The starting design was a 92-residue helical minibinder against an ArsR family transcriptional regulator from the Rhizobium/Agrobacterium group. All structures and outcomes here were computed, and none was measured.

Target sequence: MRSAAENAVYFQQCGQLLNILSNAKRLQVVLTLANGEQSVTHLAHEVNMSQSALSQHLAKMREAGVVRTRRQGLVVYYRLVMPEFIGLLKEVVLYLEANSKKA

Starting design: PSEELLQKFRDNFDPFLNLDMAIITIDDDDEDDIEDALELFVEKYPDLLDDFVAWVEYNLENGDDEDSYDEKDLRKALRHARRFRRRYRRRQ

The two are predicted to dock like this:
């Protein structure tokens, strides 16, 4: 049986993950990475972000364990740590579409 | 900043972003790896190191956003780039 302290850690981790996804720019980054590993320059052009905004968002995502980096020469690549996350996001989109039609 | 400098920033956005993000994402304790990234950069772009430093300075001054986290990372990139530039100039 999971202790109260272990439950608190689990919910804190879940909250941290959801906080990462609660920003439209970070969500765009995640969805761009749905196609697999991408260079940082591809991400910047795809989501049309300034350097400072991209750097901030990617740092938050990396610290939270949502993305990881790989460097090959002068190019930095980003990938999702858990690509299964894309399926969850797709379900959120389907839910929103279904509910917007009931308005 | 002059319009000529701003155009240089736009023209070199990709290599500057790559170097900036490499410095930011390499562990600070892995200073040799950070310096290797800077060495690769000057090998390919020998005339752009000063412009990279200026680009980081510009973004630090003009990159105000929701929180200060980005500012810490830009200061890290600036610190490492300035230190490297001093050594690089001595080798020239």
């Amino acid at each position: 049986m999971r202790s109260a302290a272990e439950n608190a850690v689990y919910f804190q981790q879940c909250g941290q993950l959801l906080n990462i996804l609660s920003n439209a720019k970070r969500l765009q980054v995640v969805l761009t990475l749905a196609n697999g590993e991408q260079s940082v320059t591809h991400l910047a052009h795809e989501v049309n972000m300034s350097q400072s905004a991209l750097s901030q968002h990617l740092a938050k995502m990396r610290e939270a364990g949502v993305v990881r980096t790989r460097r090959q020469g002068l190019v930095v690549y980003y990938r999702l740590v858990m690509p299964e996350f894309i399926g969850l996001l797709k379900e959120v989109v389907l839910y929103l579409e279904a509910n917007s039609k009931k308005a | 900043p002059s319009e000529e400098l701003l155009q240089k920033f736009r023209d070199n956005f990709d290599p500057f972003l790559n170097l900036d993000m490499a410095i930011i994402t390499i562990d600070d304790d892995d200073e040799d790896d950070i310096e290797d990234a800077l060495e690769l950069f000057v090998e390919k772009y020998p005339d752009l190191l000063d412009d990279f430093v200026a680009w980081v300075e510009y973004n630090l001054e003009n990159g105000d956003d929701e929180d200060s986290y980005d500012e810490k990372d830009l200061r890290k990139a600036l610190r490492h780039a300035r230190r490297f530039r001093r050594r690089y100039r001595r080798r020239q």

The binder's first helix made much of the interface. Its F13, L17 and M21 covered target V40, T41, A44, H45, S55 and V76, with hydrogen bonds from binder D14, N18 and D20 alongside. The second helix met the target loop at G73 and L74, and a binder loop carrying D67, Y69 and D70 lay along the target helix that includes S52 and E63. Each trial was made from and compared with the template, the best design up to that point. Swap positions always refer to the binder.

## Trial 1: position 72

The swap was K to E at position 72, in the fourth helix, where the lysine had no lasting contact with the target. Scoring it suggested essentially unchanged binding. The glutamate found no steady partner either, which probably explains why reversing the charge mattered so little. The template kept K72.

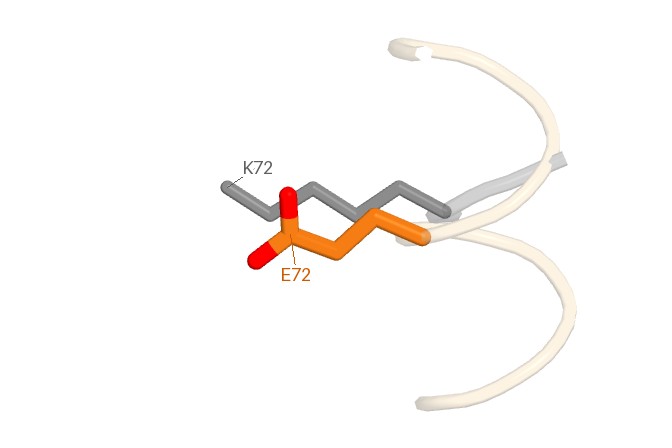
K to E at position 72, with the old side chain gray and the new one orange; target residues, blue in other close-ups, are too distant to appear. These views use one predicted model apiece and draw its polar contacts as dashes; the description keeps to bonds found in a majority of the models.

## Trial 2: positions 22 and 40

A to E at position 22 was paired with L to S at position 40. The alanine had grazed target R71 and V76, and the leucine had rested on target G73 and L74. With both swaps built in, the target was predicted to find the binder a far looser partner. No reliable binding arrangement emerged. Serine may have left target L74 uncovered, though the glutamate could also have been responsible.

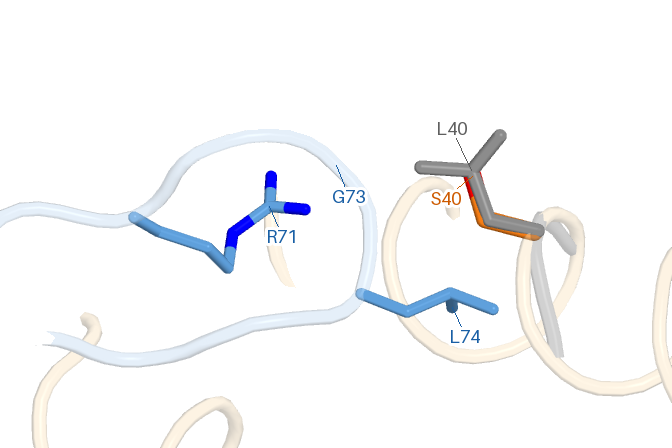
L to S at position 40, laid onto the template's pose, with target R71, G73 and L74.

## Trial 3: positions 14 and 73

The swaps were D to Q at position 14 and D to V at position 73. Binder D14 had touched target T41 and hydrogen-bonded to target H45, while binder D73 had skimmed target S55 and A59. Together the changes sharply decreased predicted affinity. The complex became uncertain, perhaps because one or both carboxylates had helped orient the binder.

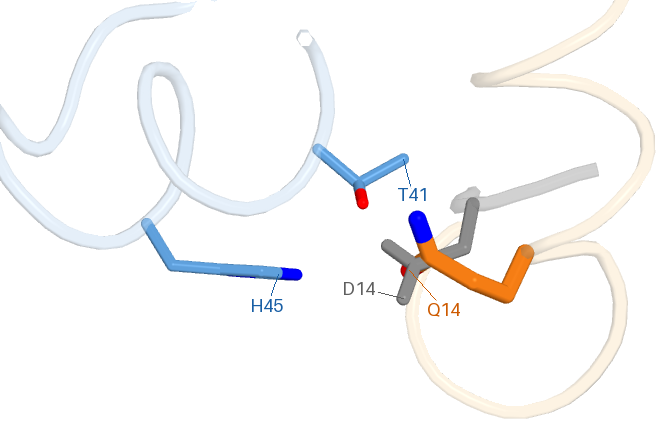
D to Q at position 14, laid onto the template's pose, with target T41 and H45.

## Trial 4: positions 25 and 65

T to Q at position 25 came with D to L at position 65. The first-helix threonine had leaned on target R62, and the loop aspartate had brushed target A53 and Q56. Scoring the pair suggested much poorer binding. The variant could not be placed dependably. Glutamine may have been too long, or leucine may have disturbed a polar loop.

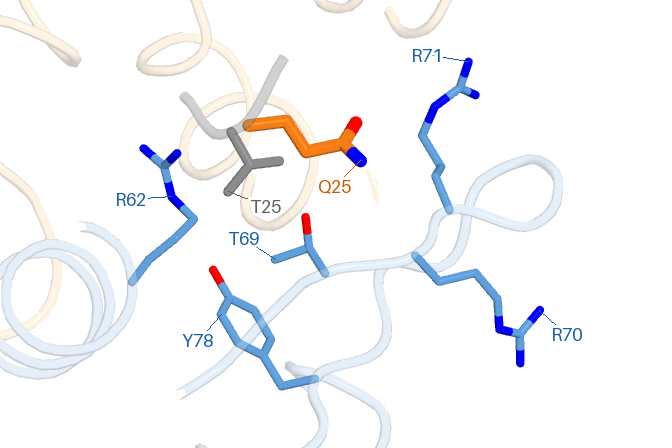
T to Q at position 25, laid onto the template's pose, with target R62, T69, R71 and Y78.

## Trial 5: position 17

The swap was L to F at position 17, in the first helix, where leucine had sat against target V40 and T41. Given this swap, the target was expected to find the binder a tighter partner, and the variant became the template.

The ring kept target V40 and exchanged target T41 for A44 and L54. Binder F13 gained contact with target Q51, and binder M21 with target Y78, while binder D20 and N59 lost their hold on that glutamine. The larger ring probably filled this nonpolar patch well enough to outweigh those losses.

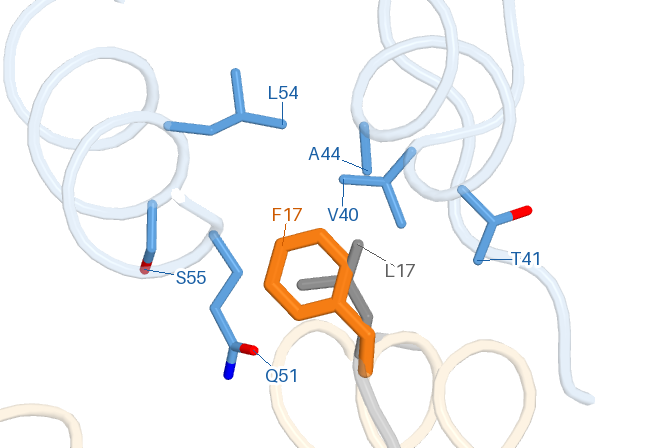
L to F at position 17, among target V40, T41, A44, Q51 and L54.

## Trial 6: position 41

F to D at position 41 replaced a second-helix ring that had only just reached target L74. The change greatly decreased the binder's computed affinity. No convincing complex remained. A charge is a poor neighbor for leucine, and the ring may also have supported the binder's own fold.

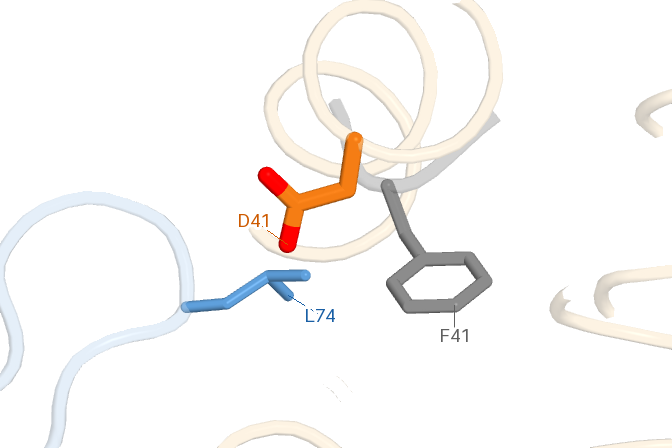
F to D at position 41, beside target L74.

## Trial 7: position 68

S to H at position 68 altered a loop residue in faint contact with target Q56. Scoring it suggested far poorer binding, with no settled placement. So light a contact did not explain the loss, although the loop may have needed a small residue here.

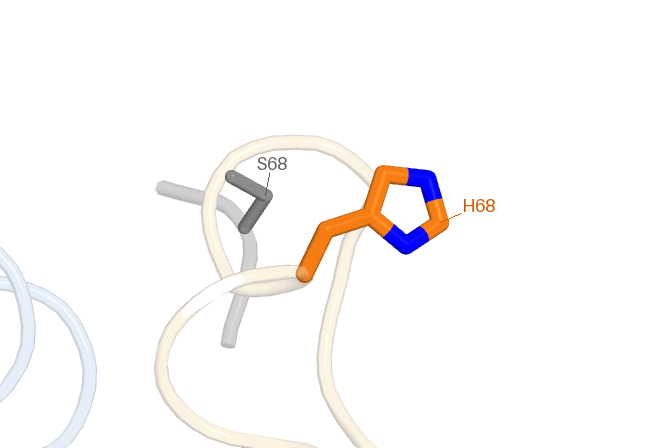
S to H at position 68, laid onto the template's pose, with no target residue near enough to draw.

## Trial 8: positions 44 and 69

The swaps were K to D at position 44 and Y to H at position 69. The lysine had lain along target L74, and the tyrosine against target S52. With these installed, the binder was predicted to be a much looser partner. Its position was unresolved. Both replacements were shorter, and either might have removed useful contact surface.

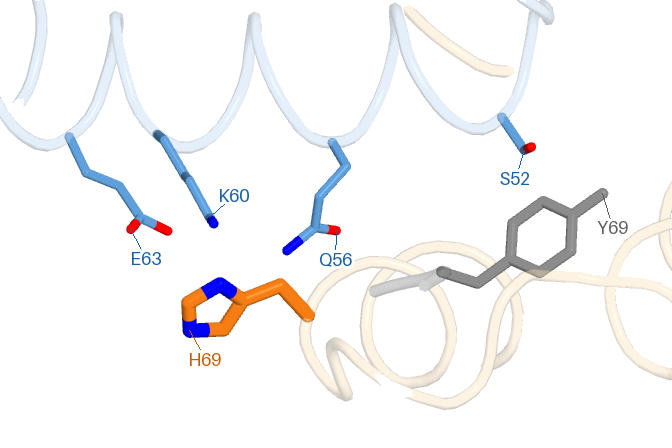
Y to H at position 69, laid onto the template's pose, with target S52, Q56, K60 and E63.

## Trial 9: positions 33 and 67

D to W at position 33 accompanied D to F at position 67. Binder D33 had grazed target R71, while binder D67 had formed a salt bridge with target K25 and touched target A53. The changes steeply lowered modelled affinity. New contacts could not be assigned. Placing bulky rings where acids had faced basic residues plausibly cost electrostatic attraction.

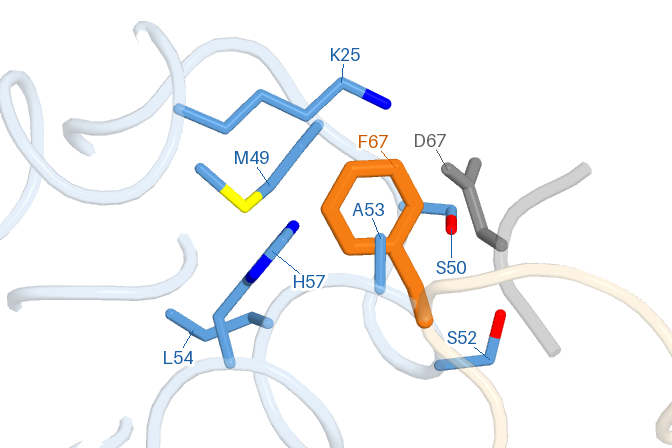
D to F at position 67, laid onto the template's pose, with target K25, S52, A53 and H57.

## Trial 10: position 17

F to I at position 17 replaced the ring lying against target V40, A44 and L54. Scoring this swap suggested much poorer binding, and no trustworthy arrangement was found. Since leucine had supported a complex and phenylalanine had improved it, hydrophobicity alone seemed insufficient. Isoleucine branches next to the backbone and probably lacked the shape and reach for this patch.

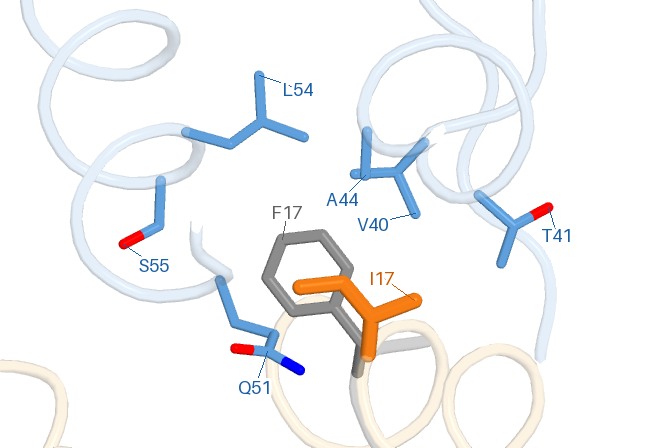
F to I at position 17, among target V40, T41, A44, Q51 and L54.

## Trial 11: positions 18 and 26

N to M at position 18 was combined with I to E at position 26. The asparagine had touched target L74 and hydrogen-bonded to the backbone of target V76, and the isoleucine had brushed target R71. The target was expected to find this variant a far looser partner. Its placement was unclear. Methionine could not have kept that hydrogen bond, but its effect was not separated from the glutamate's.

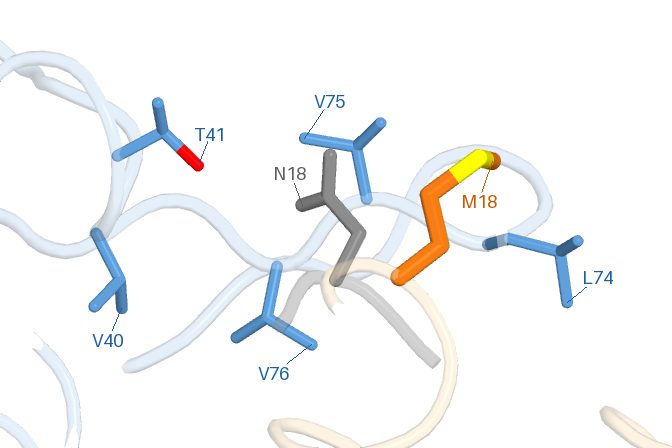
N to M at position 18, near target T41, L74 and V76.

## Trial 12: position 45

Y to M at position 45 changed a loop residue, just past the second helix, that had pressed against target L74. The change greatly reduced predicted affinity and left the complex poorly defined. A flexible chain probably could not replace the broad, rigid surface of the ring.

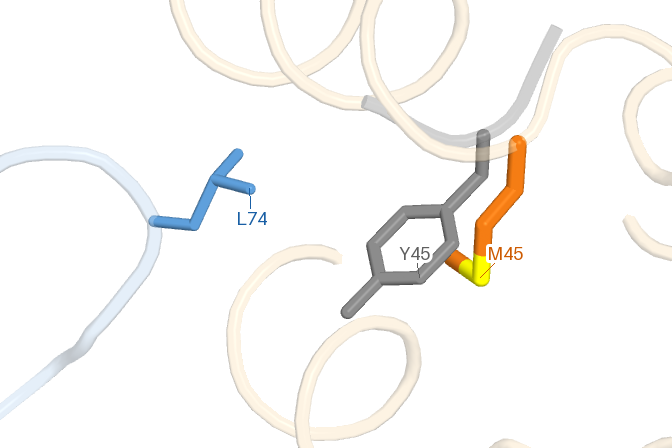
Y to M at position 45, laid onto the template's pose, with target L74.

## Trial 13: positions 33 and 45

The swaps were D to N at position 33, at the fringe of target R71, and Y to K at position 45, against target L74. Scoring them suggested far poorer binding, without a dependable structure. Given trial 12, losing the tyrosine may have been enough, so the cost of neutralizing the aspartate stayed unknown.

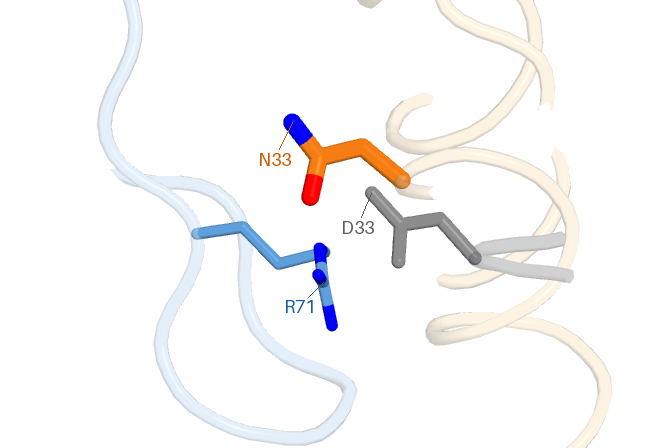
D to N at position 33, beside target R71.

## Trial 14: positions 18 and 67

N to M at position 18 was paired this time with D to L at position 67. The asparagine had engaged target L74 and V76, and the aspartate target K25 and A53. With both built in, the binder was predicted to be a much looser partner. No clear binding mode remained, possibly because nonpolar replacements gave up the backbone hydrogen bond and the salt bridge.

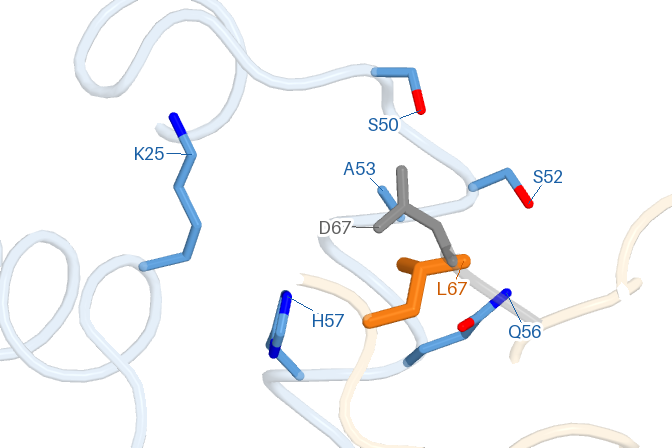
D to L at position 67, near target K25, S52, A53 and Q56.

## Trial 15: positions 33 and 37

D to E at position 33 and A to V at position 37 both lay in the second helix. Each old residue had grazed target R71, and the alanine also target L74. The changes greatly increased predicted affinity, and both joined F17 in the template.

Binder E33 formed a salt bridge with target R71, and binder V37 settled against the same arginine. Added reach and bulk probably suited that long side chain, though neither swap was tested alone. Binder T25 gained a backbone hydrogen bond with target R62, and binder F41 closed onto target L74. Binder D70 replaced Y69 against target S52, and binder N18 lost its bond to target V76.

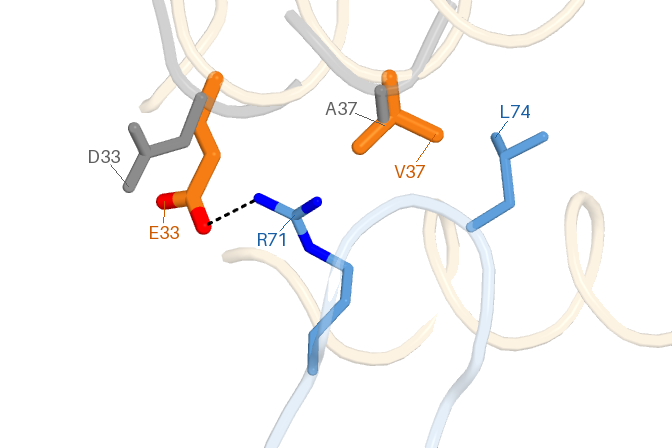
D to E at position 33 and A to V at position 37, with target R71 and L74.

## Trial 16: positions 13 and 21

The first helix received F to S at position 13 and M to Q at position 21. The ring had covered target A44, H45 and Q51, and the methionine had met target V40, S55 and Y78. Scoring the pair suggested better binding, and both swaps entered the template.

Binder Q21 lay against target V40 and V76 and hydrogen-bonded to target S55 and Y78, while binder S13 only skimmed target Q51. Binder D14 moved from target T41 and H45 to a hydrogen bond with target Q51, and binder F17 lost target A44. Binder T25 and I26 gained target T69 and R71, respectively. Glutamine plausibly satisfied hydroxyl groups that methionine had merely covered, but the smaller serine may also have let the helix resettle.

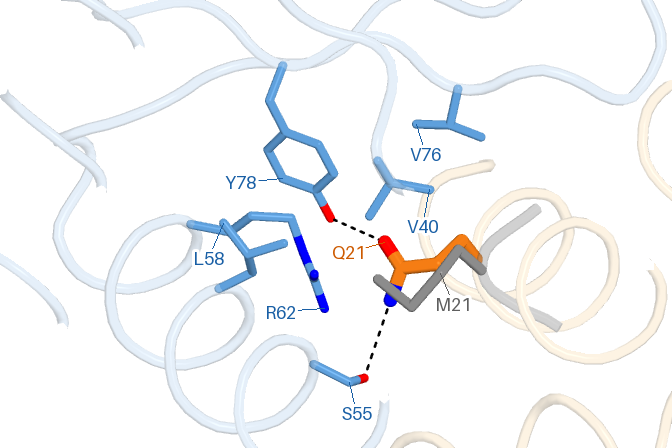
M to Q at position 21, among target V40, S55, V76 and Y78.

## Trial 17: positions 22 and 33

A to L at position 22 came with E to D at position 33. The alanine had lightly touched target R71, L74 and V76, and the glutamate had lain against that arginine in a salt bridge. The changes sharply decreased computed affinity, leaving no reliable complex. Leucine may have crowded the site, and the shorter acid may have lost the bridge.

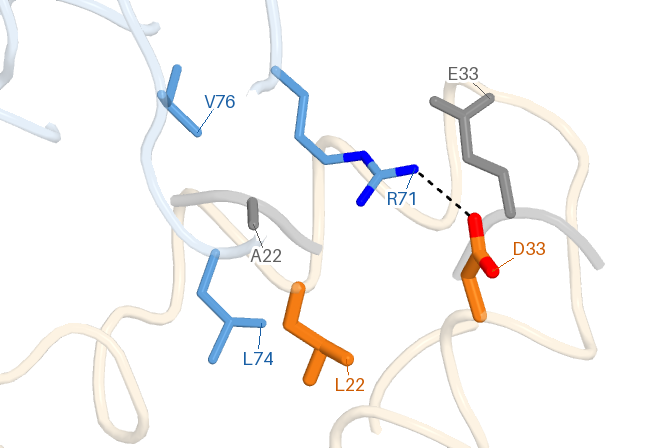
A to L at position 22 and E to D at position 33, with target R71, L74 and V76.

## The resulting design

The best design was the trial 16 variant, predicted to bind far better than the start and with a confidently modelled interface. It carried S13, F17, Q21, E33 and V37.

Final design: PSEELLQKFRDNSDPFFNLDQAIITIDDDDEDEIEDVLELFVEKYPDLLDDFVAWVEYNLENGDDEDSYDEKDLRKALRHARRFRRRYRRRQ

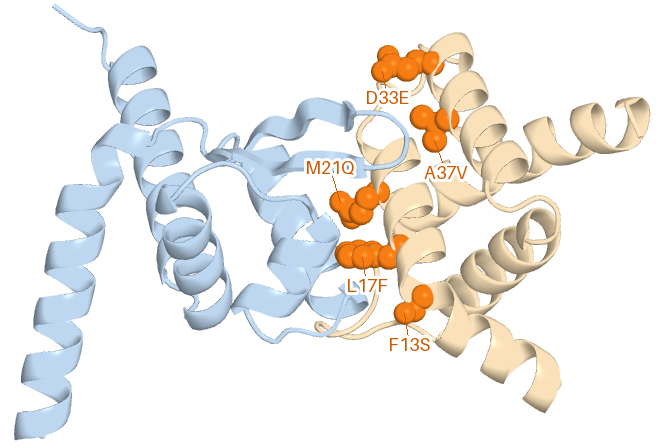
The final complex, with the target pale blue, the binder pale orange and side chains that differ from the start as orange spheres.

## What the target wants

In the binder's first helix, the predictions favored phenylalanine over leucine or isoleucine at position 17, finally seated against target V40 and Q51. This was the only gain traced to a single swap. They also favored an amide at position 21, bonding to target S55 and Y78, together with a small residue at 13.

In the second helix, they favored a long acid at 33 paired with a compact nonpolar residue at 37, both engaging target R71, and hydrophobic cover for target L74 from positions 40 and 41. Binder residues 65 to 70 lined the target helix from Q51 to A59. Binder K72 and D73 ended in salt bridges with target E63 and R62, respectively, although position 72 had been indifferent to charge reversal at the start.

The predictions argued against aspartate at 41, methionine in place of the ring at 45, and histidine at 68. On the weaker evidence of paired swaps, they also disfavored enlarging binder A22 or making binder N18 and D67 nonpolar. Even a light contact with the target was no assurance that a position could be changed freely.